User: The site I'm looking at includes a cysteine sitting just before a proline, on the sulfurtransferase TusA from Rhodobacterales. How does this minibinder meet it?

Target: MKDIVDARGLMCPLPVLKLGKVMRGVPVGTVVTLWADDPIAVIDIPHFCVEAGHRLVSQTDDGAHQIYVIERVTK

Starting binder: SEEAAFAFEFRLMKKMSAKQVEEIVDAMPGFIAFIDETLAALAKSGDDGAEENMKIARSLRRRLVRNRPIIKKQLAKLKAQ

Predicted structure:
């Protein structure tokens, strides 16, 4: 199963909604990678992770887009 | 918790450049408008997960509205330097 969520080209709130739908559908312990380029995602994604109880493993930017690695930890 | 998420977000905002903060301030009406469009579309769809997506979108909207005066004040501070 491919655990990459491509949210490039989407603006707030769509990257968070796309991520949230995927996170609700995976078992606890699953690690998901999100790609995004919305400027506010640098705030939106960490906010969502804290509020939903997911672990933000890393937040990087390769010059082309943002890369978030997120683990479903609870529930 | 929502409180923990807000505190973390506030710290991130304090580390941003004037250019980054200005870009977000300028785009904020567009973000809020698109969230409202998204909420209206979700309300009509009735799809599985629409209610949870509406909850998430409302939370993001609440955050944007709550933070709007704070981020504008931060931008004014950065421009005064």
């Amino acid at each position: 199963m491919k655990d990459i969520v491509d949210a490039r080209g989407l603006m707030c709130p769509l990257p968070v909604l796309k991520l949230g739908k995927v996170m609700r559908g995976v078992p606890v312990g699953t690690v998901v990678t999100l790609w995004a380029d919305d400027p506010i995602a640098v705030i939106d994604i960490p906010h969502f992770c804290v509020e939903a109880g997911h672990r933000l493993v890393s937040q990087t930017d390769d010059g082309a887009h943002q890369i978030y690695v997120i683990e479903r930890v609870t529930k | 918790s929502e409180e923990a998420a807000f505190a973390f977000e506030f710290r991130l905002m304090k580390k941003m450049s004037a250019k980054q903060v200005e870009e977000i301030v300028d785009a904020m009406p567009g973000f809020i408008a698109f969230i409202d469009e998204t909420l209206a579309a979700l309300a009509k769809s009735g799809d599985d997960g629409a209610e949870e997506n509406m909850k998430i979108a409302r939370s993001l909207r609440r955050r944007l509205v709550r933070n709007r005066p704070i981020i504008k004040k931060q931008l004014a501070k950065l421009k005064a330097q």

Reply: That cysteine, C12, lies in a target loop between M11 and P13, covered by the binder's second helix. The first helix lies against the target's I43, P46, H47 and V50, and the third reaches from target R24 across to I40. All structures and binding changes here are computed predictions, not measurements.

User: In which direction do I24W and E52Y push binding?

Reply: Sharply downward, by prediction. Binder I24 in helix 2 rests on target I40, and binder E52 in helix 3 on target R24. With both replaced, the binder cannot be placed reliably. The larger rings may not fit, but neither can be blamed alone. The starting sequence remains the working design.

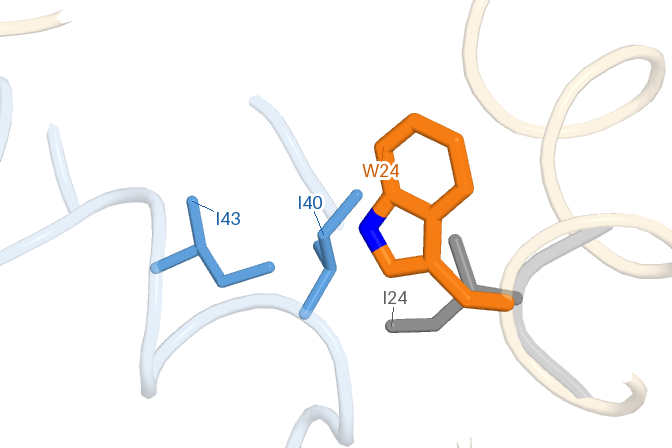
I24W laid onto the earlier pose near target I40 and I43, with the old side chain gray, the new one orange and target residues blue. Only one of the repeated predictions is pictured each time, with dashes for its possible hydrogen bonds; the description keeps to bonds found in a majority of the models.

User: Which better describes the design with S1Y and G49V, a stronger binder or a weaker one?

Reply: A much weaker one in the model. Both are binder loop positions: S1 grazes target V50 and E51, and G49 grazes target R24. No dependable complex emerges, so contacts cannot explain the drop. Neither substitution is kept.

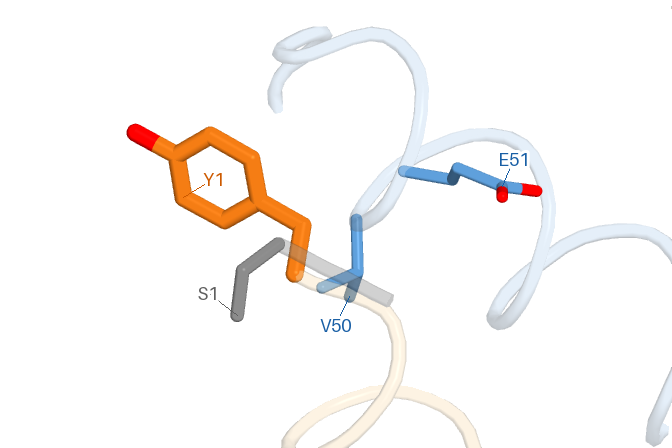
S1Y laid onto the earlier pose, near target V50 and E51.

User: Does F34V weaken the interaction?

Reply: Yes, it is predicted to weaken it. In binder helix 2, F34 spans target M11, P13 and L14, whereas valine reaches only M11. The ring's breadth probably matters for covering this nonpolar patch, and F34 stays.

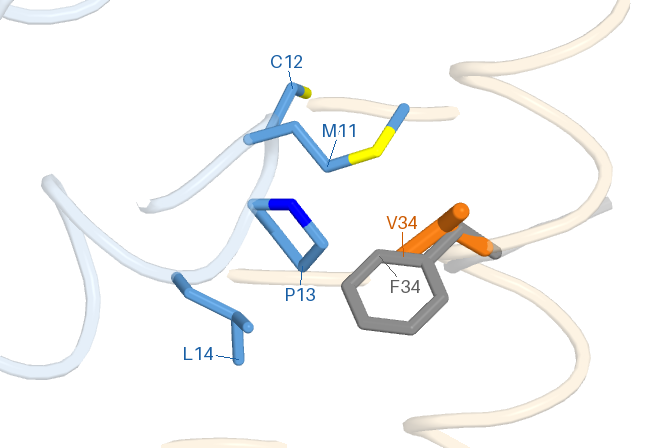
F34V beside target M11, C12, P13 and L14.

User: Tell me whether A5L with I71F leaves binding better or worse.

Reply: Better, as computed, and both enter the working design. In binder helix 1, L5 touches target H47 and V50, as alanine does. In helix 3, I71 has no steady partner, but F71 reaches target I43. Binder L12 also gains I43, and binder S59 gains a hydrogen bond to target H47. More buried nonpolar surface may explain the gain, though this pair alone cannot assign credit.

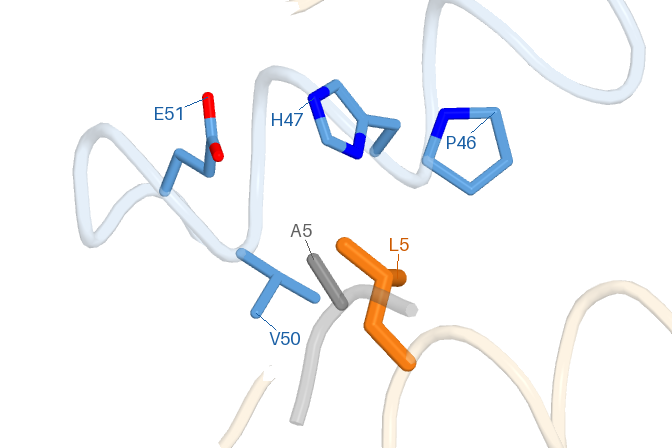
A5L with target P46, H47, V50 and E51.

User: Which way do L12M and E52R move binding?

Reply: Far downward, the model says, so both are dropped. Binder L12 in helix 1 leans on target I43, and binder E52 on target R24, but the substituted design has no trustworthy placement. An arginine facing R24 could be repelled, although the methionine may contribute too.

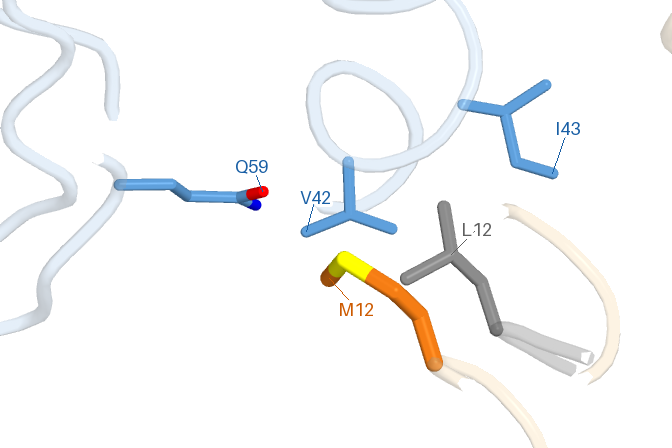
L12M near target V42, I43 and Q59.

User: Is the R63T design a stronger binder than the working design, or a weaker one?

Reply: A far stronger one by prediction, and T63 is carried forward. At this helix 3 position, both side chains touch and hydrogen-bond to target H47. The gains lie elsewhere: binder F8, F31 and L60 pick up target V50, P39 and H47, respectively. Removing the long, charged arginine may let the helices settle more closely.

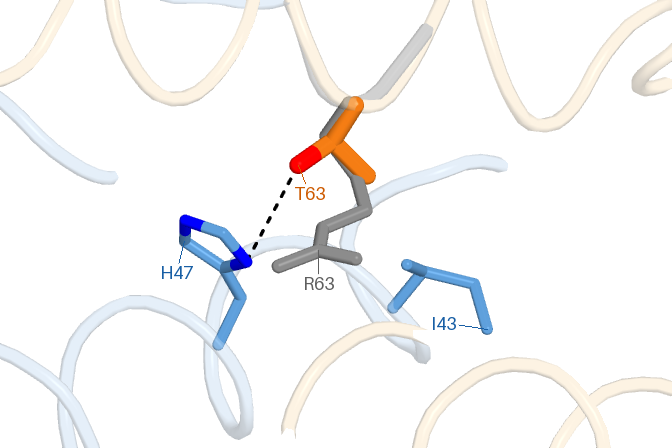
R63T beside target I43 and H47.

User: Do F8Q and T63M weaken the interaction?

Reply: No, the modelled interaction tightens, and both are kept. In binder helix 1, F8 touches target P46 and V50; Q8 gives up V50 but adds a hydrogen bond to the P46 backbone. Binder M63 loses threonine's hydrogen bond yet lies across target I43, D44 and H47, while binder F31 leaves target P39. Either the new polar contact or methionine's flexible reach could be responsible.

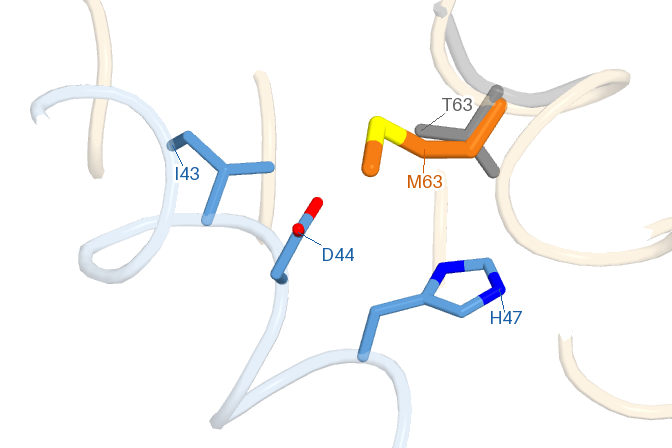
T63M with target I43, D44 and H47.

User: Do T38L and G46D leave binding better or worse?

Reply: Neither; predicted binding looks about equal. Binder position 38 in helix 2 meets target P13 with either side chain, and loop position 46 has no lasting contact either way. Binder I35 loses target C12, and binder N53 its hydrogen bond to target R24, at no evident net cost. The working design is unchanged.

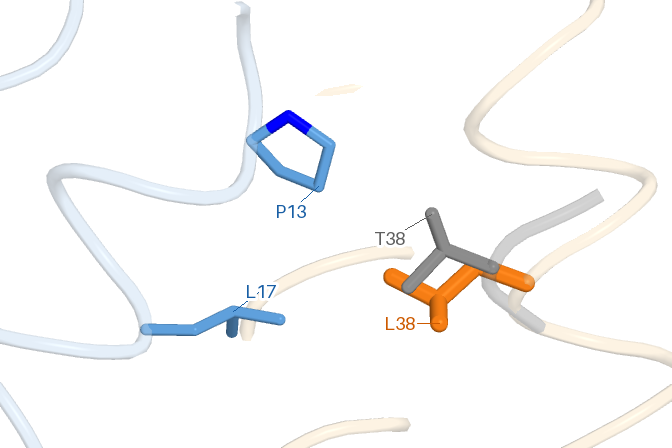
T38L near target P13 and L17.

User: In which direction do Q8Y and M63Y push binding?

Reply: Downward, in the prediction. Binder Y8 still touches target P46 but lacks glutamine's backbone hydrogen bond. Binder Y63 retains target I43 and H47 but loses D44, and binder L5 loses target E51. Rigid rings may follow this surface less well than flexible chains, though their effects are not separated. Q8 and M63 stay.

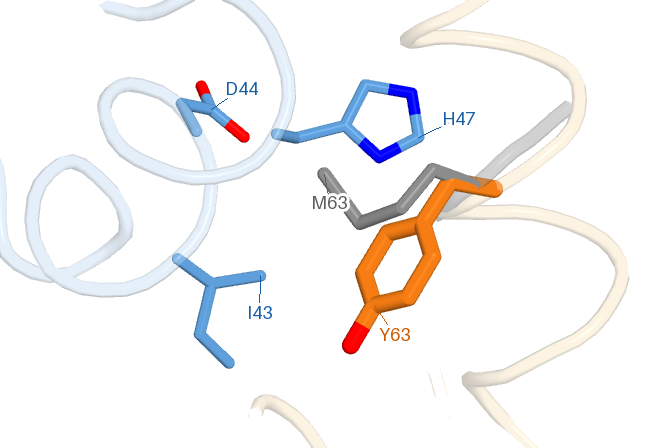
M63Y with target I43, D44 and H47.

User: Which describes the F71I design, stronger or weaker?

Reply: Weaker, as modelled, so F71 remains. Isoleucine only brushes target I43, where phenylalanine sits against it, and binder L12 and M16 lose I43 too. This single reversal suggests that the ring contributes to the earlier gain alongside A5L.

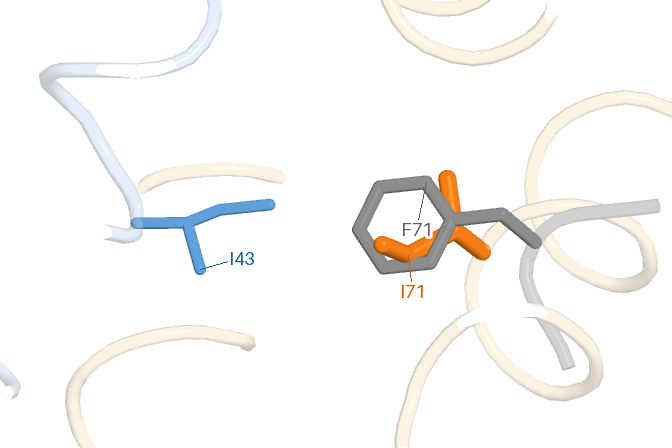
F71I beside target I43.

User: Does combining I35F and T38I weaken the interaction?

Reply: Yes, the predicted interaction weakens greatly, and neither is kept. In binder helix 2, F35 retains isoleucine's contacts with target C12 and P13, while I38 keeps P13 and adds L14. Binder F34 gains target C12, but binder M16 loses target I43 and binder L60 loses target P13. Extra bulk over the cysteine loop may pry other parts of the interface away.

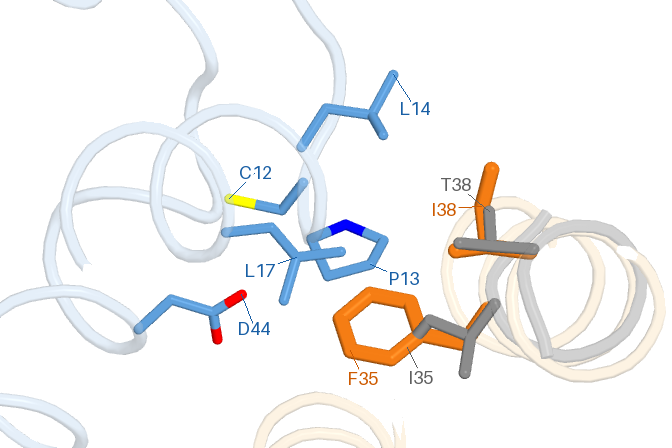
I35F and T38I among target C12, P13, L14, L17 and D44.

User: Tell me whether F31S with G49D binds better or worse.

Reply: Better, by computation, and both join the working design. In binder helix 2, F31 covers target M11, C12, D38 and I40, whereas S31 touches only C12. In the binder loop, where glycine merely grazes target R24, D49 forms salt bridges with K21 and R24. Binder A27 gains target I40, while binder E9, L12 and M16 lose target I43. Charge pairing plausibly outweighs the lost packing, but serine might also relieve crowding.

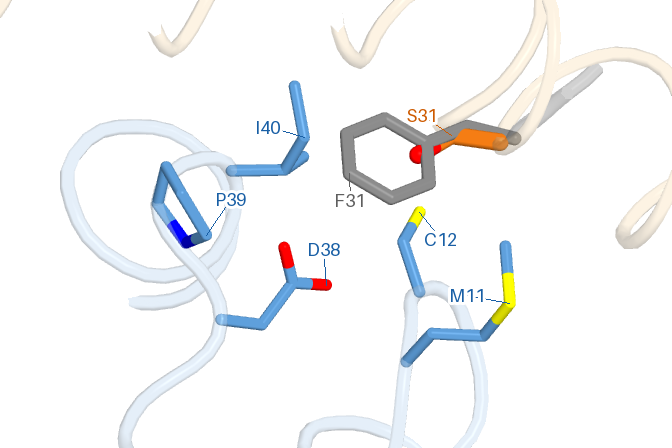
F31S with target M11, C12, D38, P39 and I40.

User: Which way do L5S and D49Y push binding?

Reply: Nowhere; predicted binding stays put. Binder L5 touches target H47, V50 and E51, while S5 keeps V50 and hydrogen-bonds to H47. Binder Y49 trades the salt bridges for contact with target R24, which now pairs with binder E52, perhaps in compensation. Binder S59 loses its hydrogen bond to target E51. L5 and D49 are retained.

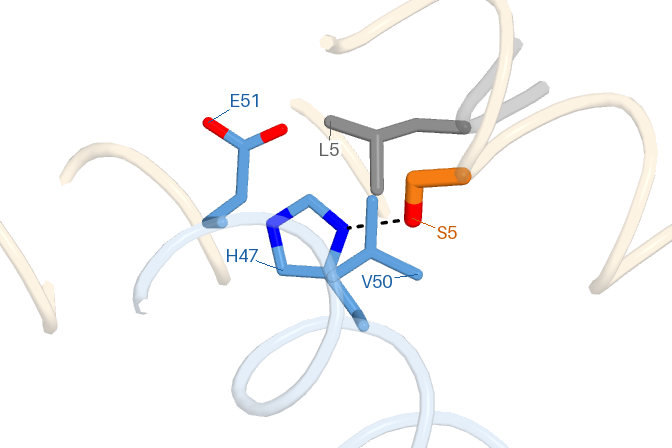
L5S near target H47, V50 and E51.

User: Is the F34Y design a stronger binder or a weaker one?

Reply: Neither; it is expected to bind equivalently, so F34 stays. Tyrosine covers target M11, P13 and L14 just as phenylalanine does. Set beside valine, this suggests that the broad ring matters and an added hydroxyl is tolerated.

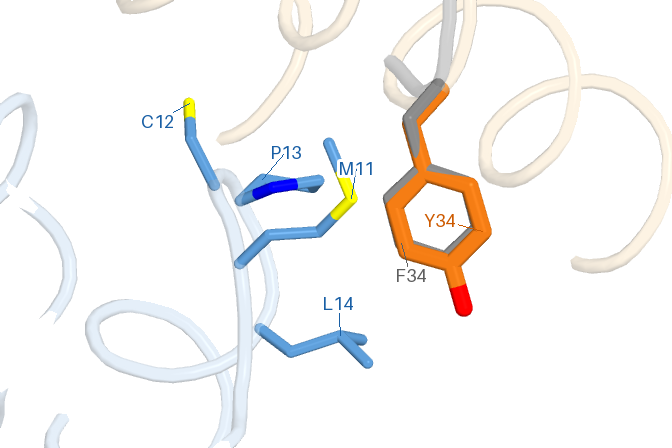
F34Y beside target M11, C12, P13 and L14.

User: Do L5A and Q8N weaken the interaction?

Reply: No, the computed interaction is essentially unaffected. Binder A5 keeps target H47 and V50 but not E51. The shorter N8 loses the backbone hydrogen bond and only skims target P46 and V50, while binder E9 gains packing against target H47. That hydrogen bond therefore seems dispensable here. Neither substitution is adopted.

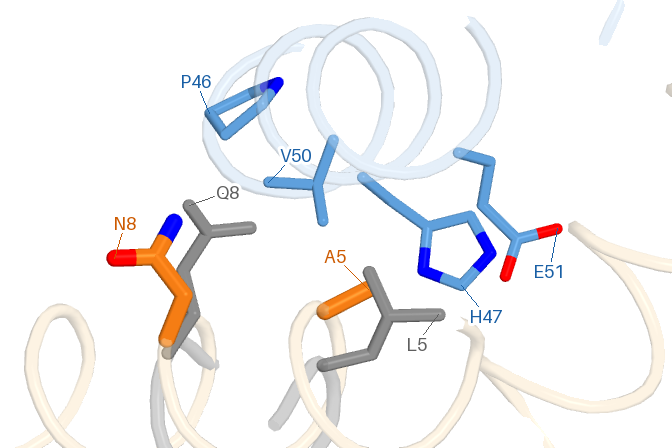
L5A and Q8N with target P46, H47, V50 and E51.

User: Do A57R and L64K leave binding better or worse?

Reply: Far worse, by prediction, and both are discarded. In binder helix 3, A57 has no steady contact, and R57 only brushes target P13, L14 and L17. Binder K64 keeps leucine's contact with target I40 and adds a salt bridge to D44. However, binder S31 and I35 lose target C12, and binder T38 loses target P13. Burying charges among nonpolar residues may cost more than a salt bridge repays.

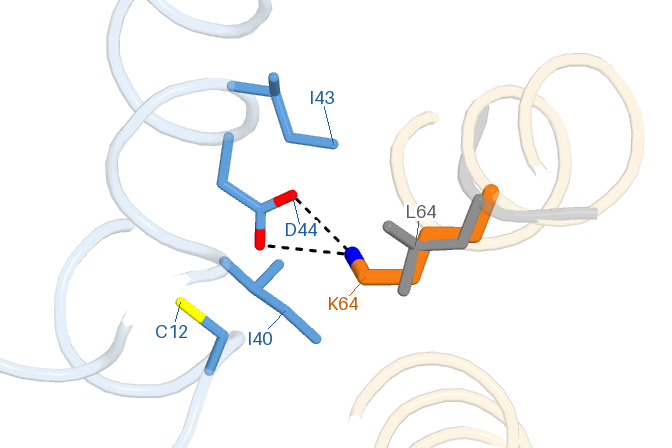
L64K among target C12, I40, I43 and D44.

User: In which direction do Q8R and E52L move binding?

Reply: Neither way; modelled binding holds level, and the working design stands. Binder R8 leaves target P46 for V50, and L52 touches target R24 as glutamate does. Binder N53 loses its hydrogen bond to R24, while binder E9 and A57 settle against target H47 and P13, respectively. These shifts may offset one another.

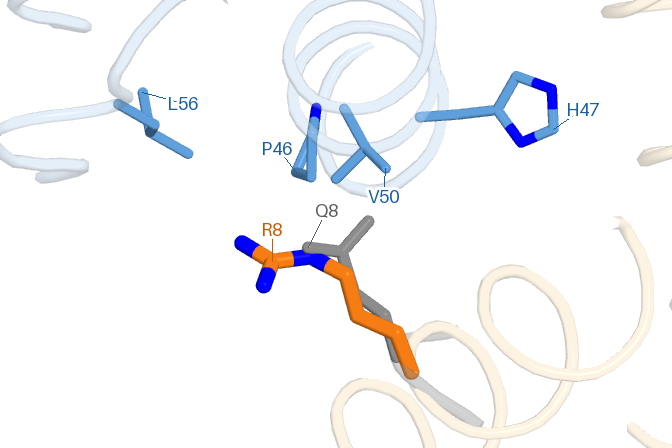
Q8R near target P46, H47, V50 and L56.

User: Which better describes the L12A design, stronger or weaker?

Reply: Neither; predicted binding is equivalent. Binder L12 touches target P46, whereas alanine has no stable contact, and binder Q8 also stops resting against P46. This packing appears to contribute little. L12 is retained.

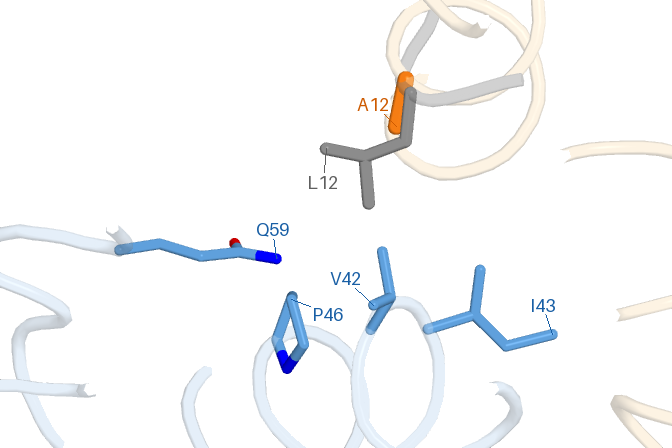
L12A near target V42, I43, P46 and Q59.

User: Which design is best overall?

Reply: The one carrying A5L, F8Q, F31S, G49D, R63M and I71F. It is predicted to bind far better than the start, with a confidently modelled interface.

Final binder: SEEALFAQEFRLMKKMSAKQVEEIVDAMPGSIAFIDETLAALAKSGDDDAEENMKIARSLRRMLVRNRPIFKKQLAKLKAQ

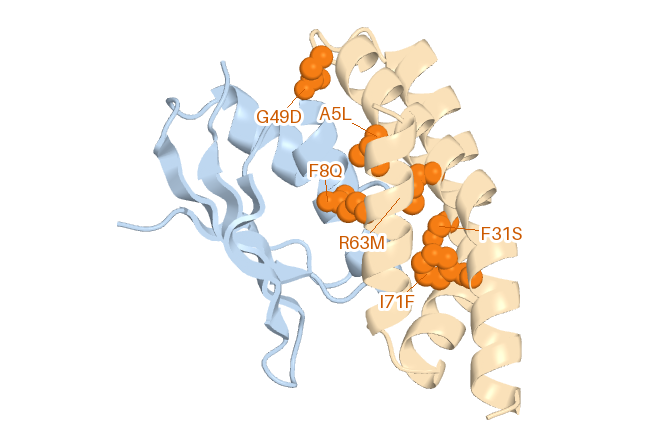
The whole final complex, with the target pale blue, the binder pale orange and side chains that differ from the start as orange spheres.

User: What does this target want from a binder?

Reply: The predictions favor close, mostly nonpolar cover over two patches. For the target's M11 to L14 stretch, that means an aromatic ring at binder position 34, supported by I35 and threonine or leucine at 38. For the target helix bearing I40, I43, D44 and H47, it means binder F71 and an uncharged side chain at 63, with methionine in the best design and threonine well ahead of arginine. Binder I56, L60 and L64 supply further nonpolar contact, though none is varied alone.

At the edge, the predictions favor binder D49 facing target K21 and R24, together with a small residue at 31, although those salt bridges appear replaceable. Binder positions 5, 8 and 12 tolerate several alternatives.

They disfavor shrinking binder 34 to valine or 71 to isoleucine, enlarging 35 and 38 together, placing tyrosines at both 8 and 63, and putting positive charges at both 57 and 64. The pairs I24W with E52Y, S1Y with G49V, and L12M with E52R are also best avoided, since none yields a reliable predicted complex.